# A minibinder on a flavin reductase-like domain

The surface covered by this 64-residue minibinder belonged to a bacterial flavin reductase-like domain-containing protein. It took in a helical stretch rich in lysine, a short piece of strand and several loops bearing aromatic and charged side chains. All structures and binding outcomes described here were computed, and none was measured.

Target sequence: MKEVSYKDLKFNPFNLLGKEWMLLSAGNEPDGCNTMTISWGHLGCIWGHNDPTVVVYIRPNRYTKTFVDKEDYFTLCVMDASFKKQMAYLGSVSGRDEDKIGKTGLTKVFAENSIYFKEAKLVLVCKKQYAADLKESGFIDKEVFDQAYPNGDLHTMYVGKIEKILVRDDEYLGK

Starting binder sequence: QKLSEAQRNSGEGFFEFLRQEREKLKKENPNGKISSEEYLRFLDEKWDEYAPLFFSSFLSSSFR

Predicted structure:
Amino acid sequence: MKEVSYKDLKFNPFNLLGKEWMLLSAGNEPDGCNTMTISWGHLGCIWGHNDPTVVVYIRPNRYTKTFVDKEDYFTLCVMDASFKKQMAYLGSVSGRDEDKIGKTGLTKVFAENSIYFKEAKLVLVCKKQYAADLKESGFIDKEVFDQAYPNGDLHTMYVGKIEKILVRDDEYLGK
Amino acid sequence: QKLSEAQRNSGEGFFEFLRQEREKLKKENPNGKISSEEYLRFLDEKWDEYAPLFFSSFLSSSFR
Repeated sequence: MKEVSYKDLKFNPFNLLGKEWMLLSAGNEPDGCNTMTISWGHLGCIWGHNDPTVVVYIRPNRYTKTFVDKEDYFTLCVMDASFKKQMAYLGSVSGRDEDKIGKTGLTKVFAENSIYFKEAKLVLVCKKQYAADLKESGFIDKEVFDQAYPNGDLHTMYVGKIEKILVRDDEYLGK
Repeated sequence: QKLSEAQRNSGEGFFEFLRQEREKLKKENPNGKISSEEYLRFLDEKWDEYAPLFFSSFLSSSFR
């Protein structure tokens, strides 16, 4: 994989998140790691000099949350479509109960102050800058709250600065 | 928990639907459990059924 600038990226963020999905991962080699598949989030700019940032959302009972809360960094990995079934598995099974990463055959790379997957097409290395629980009182459209949180399991919102971007090929690059 | 068709066909709704299907498989087994290999085989067998539901509605449900 090669390092690129955020200025070289070209993709539709709605397809990247909602159609291609991403693996959200955190951890370190001595203490371990976990991953989960996500389809919600944001790519944008905030703080500093319009720093390239992500926003990710984690429900309170996800095992990956314990790693994201502990670590300074998390990664987002976009995978080839051939991994879609493995991503469905990773999004529907808890790493608390089994070695779910090992069952996928994905190769862990402990680098860039975190953990990502060798097979990824795109890796965003993100340093956490802000975290806050979503609150019921913040929902102006109450139907959104009612549909998303019937069990009261509001997501924690994490903002991360994209400090490094790794690509495998030219798929996500502007010419 | 019951999910609408639109919620089931979104990314997060799809993962919740799969969790519910996995719980049904566990109940079908005498020991109340399912191995990772059995669940992965289930996903492989059902992929042609489940994936079109997700992908056909993806763009429309991303903005709801």

The binder's second helix lay across the target's W21, W40 and G91 to V93, while its third followed the target's K84, K85, A88 and Y89. Each trial made one or two swaps in the running best, at first the starting design, and was compared with it.

## The two contact helices

In the first trial, E12V+F15A appeared to compromise predicted binding severely. The binder's E12 had lain against the target's W40 and made a backbone hydrogen bond to its S39, while F15 had covered the target's W21, T37 and G91. The variant had no reliable pose. Alanine could hardly have filled the space of a phenyl ring, but the two swaps were not separated.

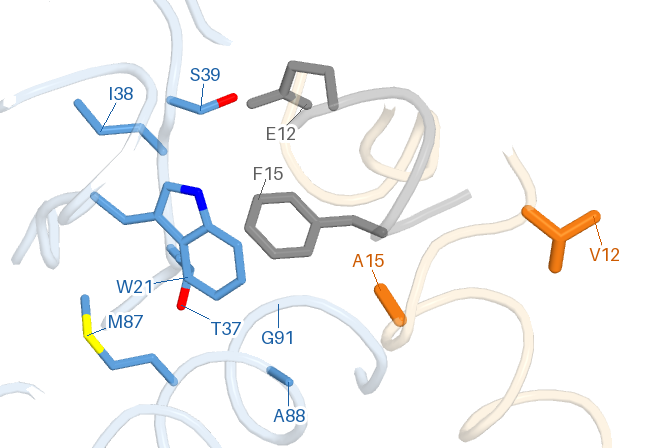
F15A and E12V near the target's W21, T37, S39 and G91, with old side chains gray, new ones orange and target residues blue. In every panel, a dashed line is a polar contact in that particular model; the text goes by what most predictions agree on, which may be fewer bonds.

By the model's reckoning, Y39H+W47F was a far weaker binder than the running best. The binder's Y39 had rested on the target's Y89 and V93 and hydrogen-bonded to its S92, and W47 had spanned the target's K84, K85 and A88. No convincing complex emerged. Both replacements were smaller rings, which may have left these surfaces poorly covered.

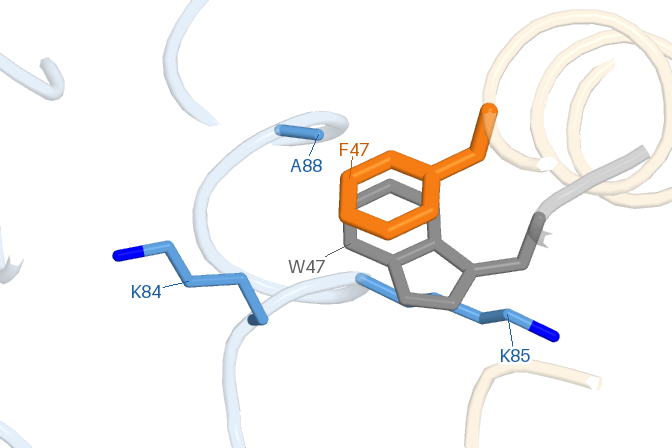
W47F beside the target's K84, K85 and A88.

The S36Y+F58Y variant was predicted to gain affinity, and it became the running best. The binder's S36 had hydrogen-bonded to the target's E98 and touched its K103. Tyrosine gave up that bond but lay against the target's Y89, K103 and T104, while Y58 kept the old contact with the target's K19. The pose shifted, and among other changes the binder's W47 reached the target's W21 and its E37 lost a salt bridge to the target's K103. Broader packing at position 36 was a plausible cause, though neither swap was tried alone.

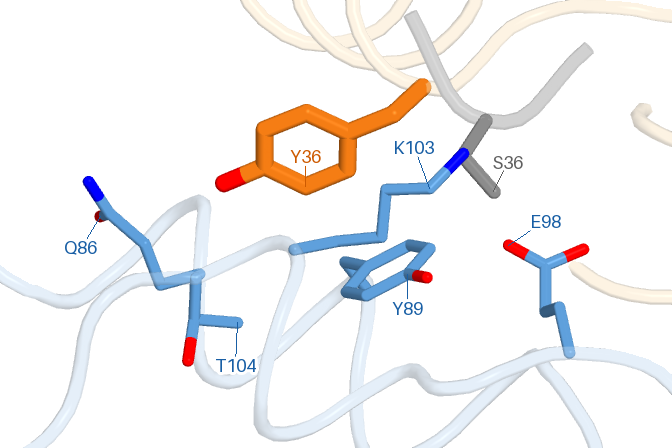
S36Y among the target's Y89, E98, K103 and T104.

## The strand and the binder's N-terminus

In the calculations, G11A+L43T appeared to weaken binding. The binder's G11 had only grazed the target's W40, and L43 had lightly touched the target's K85, A88 and Y89. The variant could not be placed with confidence, and such faint contacts did little to explain why. Threonine, branched close to the backbone, may have suited the third helix poorly.

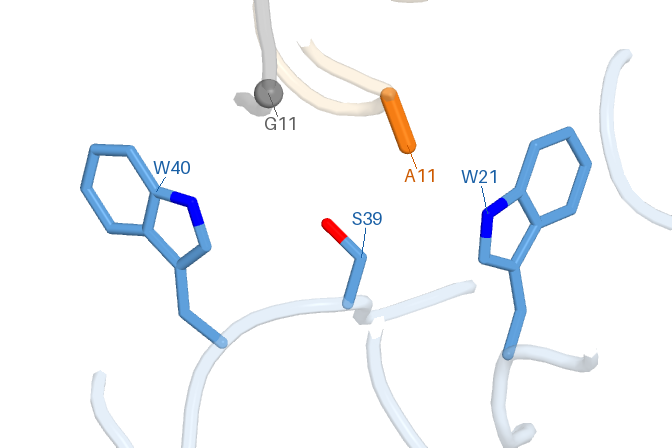
G11A near the target's W21, S39 and W40.

The model rated S4T+G11M a stronger binder, and both swaps were kept. Where glycine had offered no side chain, the binder's M11 reached the target's W21, T37, I38 and S39. The binder's S4 had lacked a steady contact, whereas T4 touched the target's Q147 and P150 and hydrogen-bonded to the Q147 backbone. In a shifted pose, the binder's E5 and A6 also bonded to Q147, although its F14 left the target's W21. Either new foothold could have supplied the gain.

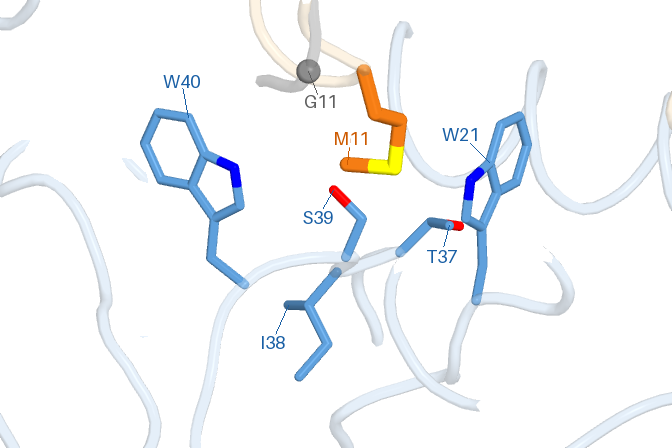
G11M beside the target's W21, T37, I38, S39 and W40.

## The central patch and its flanks

F15I+S62P was expected to lose much of the affinity of the running best. The binder's F15 had by then bridged the target's W21, T37, A88 and G91, while its S62 had no lasting partner. No dependable pose was found. Isoleucine kept the hydrophobic character without the flat ring, so shape may have mattered, though the proline could also have contributed.

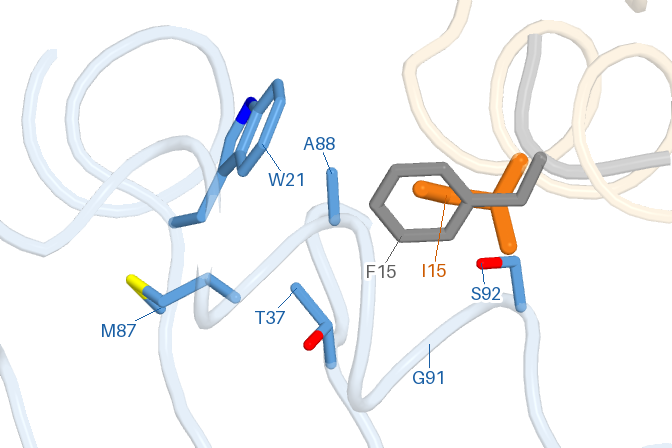
F15I among the target's W21, T37, A88 and G91.

T4S+L40M appeared neutral for predicted binding and was not kept. The binder's L40 had touched only the target's K85, and methionine added Q86 and Y89. Serine at position 4, however, lost hold of the target's Q147 and P150, and the binder's E5 and A6 let go of Q147 too. A gain and a loss may have cancelled.

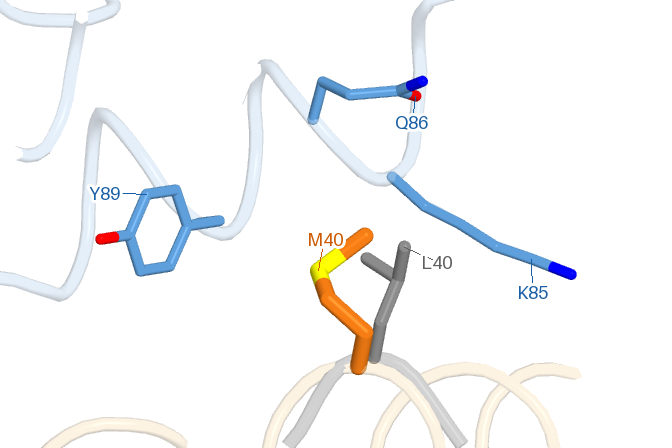
L40M beside the target's K85, Q86 and Y89.

As modelled, L18M made a far weaker binder. The binder's L18 had sat against the target's S92, which methionine only brushed. The binder's M11 also lost the target's T37 and I38, and its E5 lost the bond to the target's Q147. Because this swap came alone, it suggested that leucine's compact shape helped seat the whole helix.

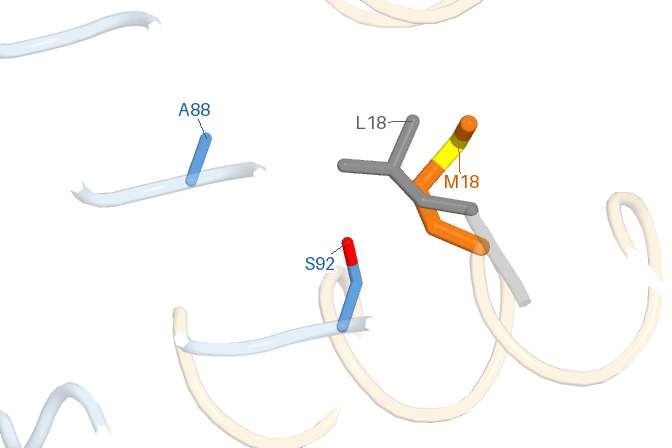
L18M near the target's A88 and S92.

E12D+L18F was predicted to lose affinity heavily. In the running best, the binder's E12 had lain on the target's W40, formed a salt bridge with its R59 and hydrogen-bonded to its H155, while L18 had met the target's S92. The variant yielded no trustworthy pose. A shorter acid or a bulkier ring could each have disturbed the second helix.

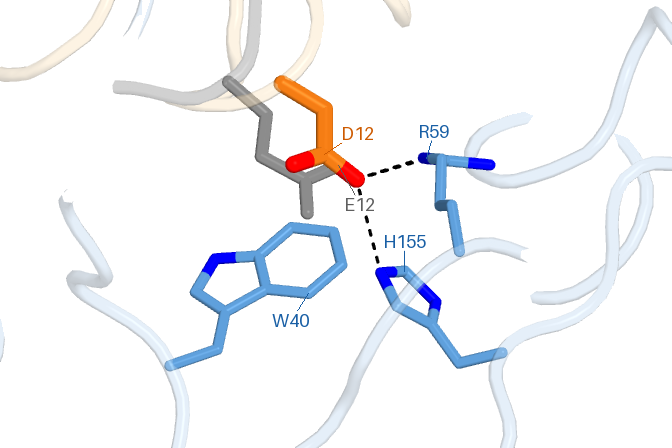
E12D near the target's W40, R59 and H155.

## The target's lysine-rich helix and rim

According to the calculations, L40M+S62D appeared to boost binding, and the pair was carried forward. The binder's M40 again extended leucine's contact with the target's K85 to Q86 and Y89, this time with T4 retained. The binder's D62 formed a salt bridge with the target's K19, where serine had made no steady contact. Both changes made chemical sense, but their shares of the gain were unresolved.

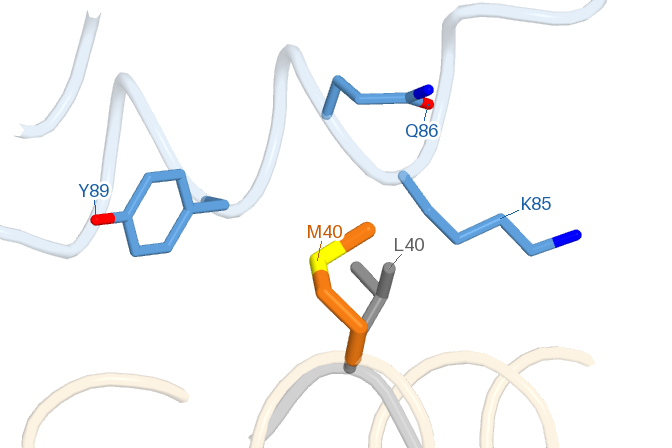
L40M against the target's K85, Q86 and Y89.

The model judged R22H+M40Q a much weaker binder than the new running best. Histidine preserved the contact of the binder's R22 with the target's V93 but lost its salt bridge to the target's E98. Glutamine, more polar than M40, dropped the target's Q86 and scarcely met K85 and Y89. The binder's M11 also left the target's T37 and I38. New polar contacts by the binder's Q1 and E16 evidently did not compensate.

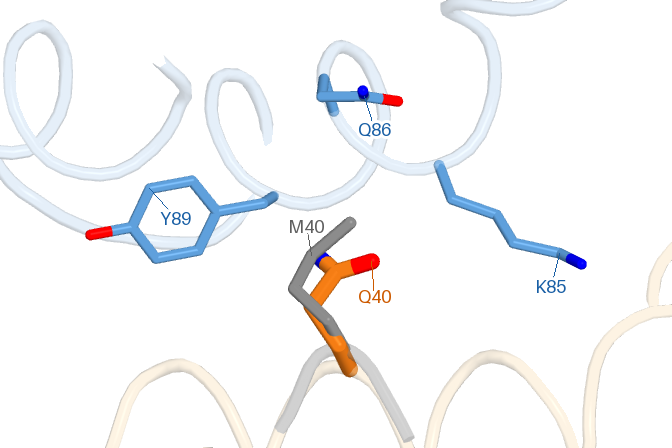
M40Q beside the target's K85, Q86 and Y89.

Y36D+M40N was expected to suffer a large loss of affinity. The binder's Y36 and M40 had both leaned on the target's Y89, with Y36 also covering K103 and T104, and M40 covering K85 and Q86. No credible pose remained. Despite the nearby lysines, short polar side chains were probably poor substitutes for that packing.

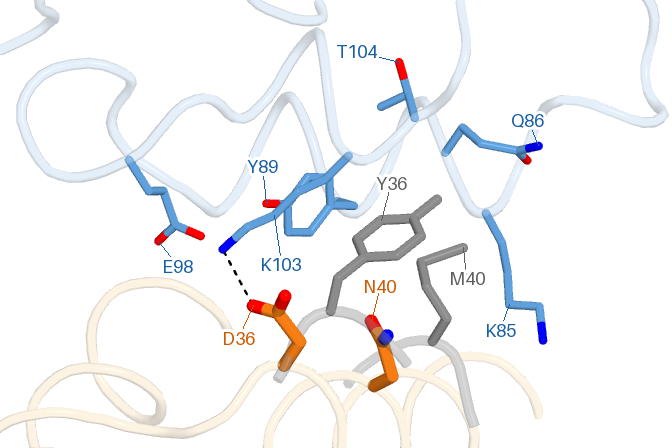
Y36D and M40N near the target's K85, Q86, Y89, K103 and T104.

## Around the target's G91 and S92

F15S appeared to compromise computed binding badly. Serine at binder position 15 touched the target's G91 and hydrogen-bonded to its backbone, but gave up the ring's contacts with the target's W21, T37 and A88. The binder's F14 moved onto W21, and its E5 and A6 lost their bonds to the target's Q147. This lone swap indicated that a hydrogen bond could not replace broad nonpolar coverage here.

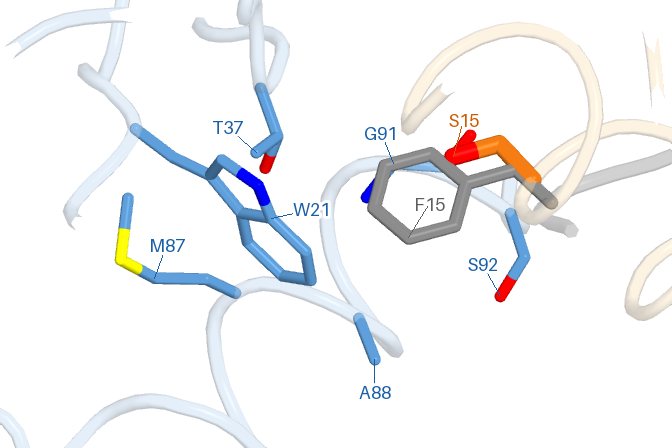
F15S among the target's W21, T37, A88 and G91.

By the model's estimate, F15L+L18K was a far weaker binder. The binder's F15 had filled the patch between the target's W21, T37, A88 and G91, and L18 had lightly touched the target's A88 and S92. The variant found no secure pose, consistent with the other replacements at both positions. Lysine may also have carried charge into a sheltered spot.

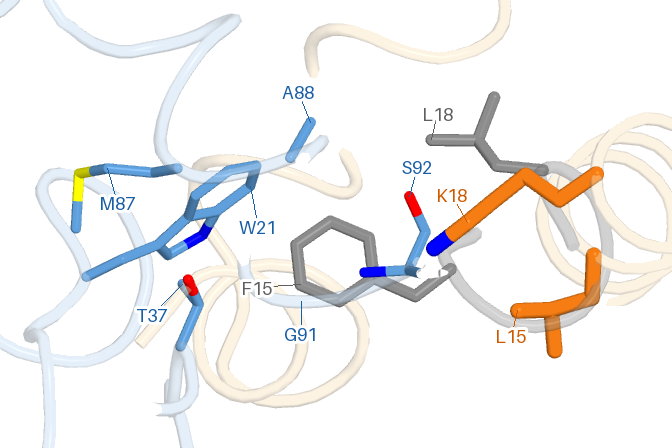
F15L and L18K, with the variant laid onto the earlier design's pose, near the target's W21, T37, A88, G91 and S92.

T4S+Y39F was predicted to lose affinity. Without the hydroxyl of the binder's Y39, phenylalanine kept the target's Y89 but lost the hydrogen bond to S92 and the contact with V93. Serine at binder position 4 again released the target's Q147 and P150, and the neighbouring contacts with Q147 went too. Either loss could have counted.

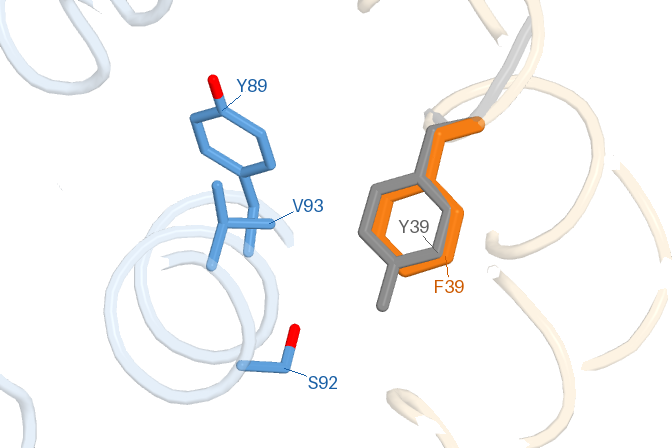
Y39F beside the target's Y89, S92 and V93.

## The target's P150 and the charged edges

In the modelling, Q7L appeared to strengthen binding, and it joined the running best. The binder's Q7 had only skimmed the target's Q147 and P150. Leucine settled against P150, and the binder's Q1 gained contact with the target's N151. The gain belonged to this one swap, probably because a nonpolar side chain suited the proline ring better than an amide did.

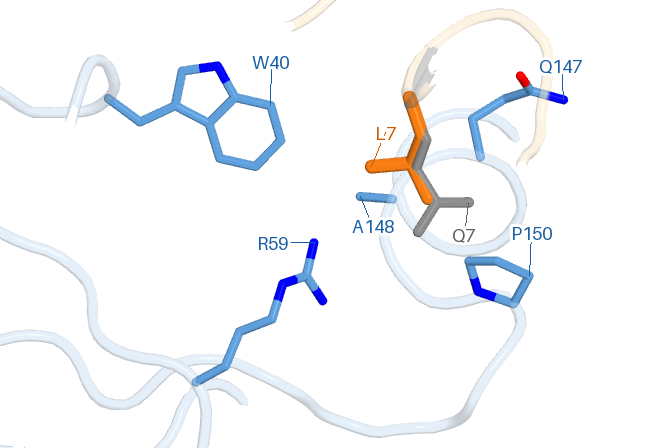
Q7L near the target's W40, Q147 and P150.

The model placed R22V+F63E far below the running best in predicted binding. Valine lost both contacts of the binder's R22, with the target's V93 and E98. The binder's E63 made a salt bridge to the target's K19, which phenylalanine had hardly reached. Among other changes, the binder's M11 left the target's T37 and I38, and its E12 lost the target's H155. As with R22H, losing the bridge to E98 was a likely factor, though never isolated.

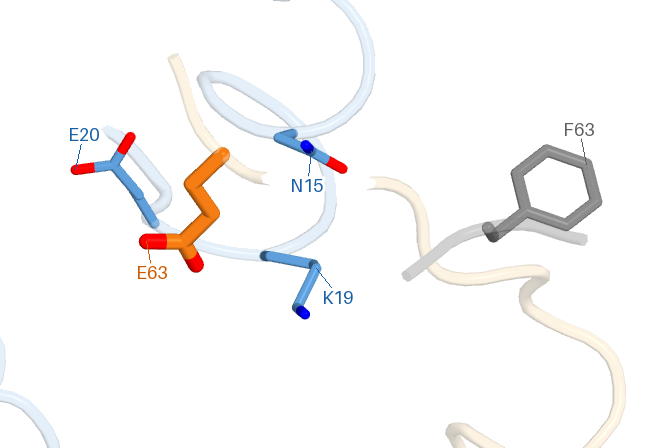
F63E, with the old binder laid onto the new pose, near the target's N15, K19 and E20.

E12D alone was expected to cost a great deal of affinity. Aspartate at binder position 12 kept the target's W40 and R59 and added a salt bridge to its R62, but lost the hydrogen bond to its H155. The binder's M11 lost the target's T37 and I38, and its F15 lost the target's A88. The shorter side chain may have drawn the helix out of place to meet its charged partners.

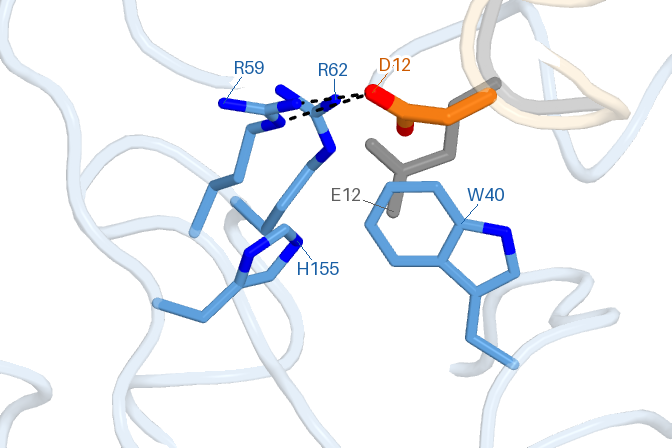
E12D among the target's W40, R59, R62 and H155.

## The assembled interface

The best design overall was the one produced by Q7L, carrying S4T+Q7L+G11M+S36Y+L40M+F58Y+S62D. It had a confidently modelled interface and was predicted to bind far better than the starting design.

Final binder sequence: QKLTEALRNSMEGFFEFLRQEREKLKKENPNGKISYEEYMRFLDEKWDEYAPLFFSSYLSSDFR

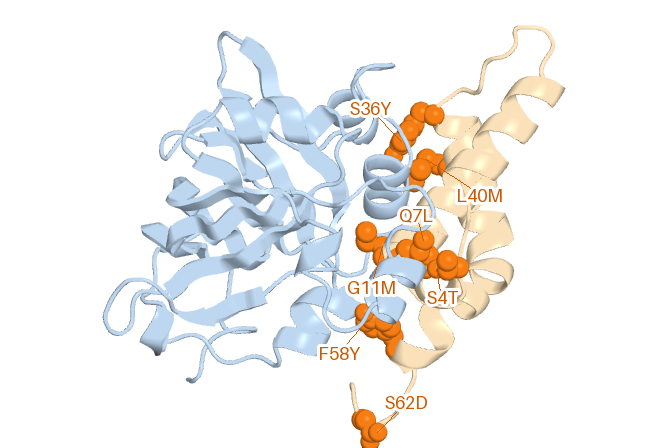
The final complex, with the target pale blue, the binder pale orange and side chains that differ from the start as orange spheres.

The predictions favored a closely fitted second helix, with the binder's F15 over the target's W21, T37, A88 and G91, its L18 against S92, and its E12 long enough to reach both R59 and H155. Single swaps supported each of these, as they did a nonpolar L7 on the target's P150.

Evidence from paired swaps favored the binder's M11 on the target's strand, T4 at Q147 and R22 opposite E98. On the third helix, it favored large side chains: the binder's Y36, Y39 and M40 around the target's Y89, and W47 across K84, K85 and A88. Support for the binder's Y58 and D62 was thinner, since neither held a steady contact in the final model.

The changes to avoid, by these predictions, were shrinking the aromatic residues, reshaping L18, shortening E12 and trading broad packing for short polar groups. An added hydrogen bond or salt bridge did not rescue any variant that had loosened the central fit.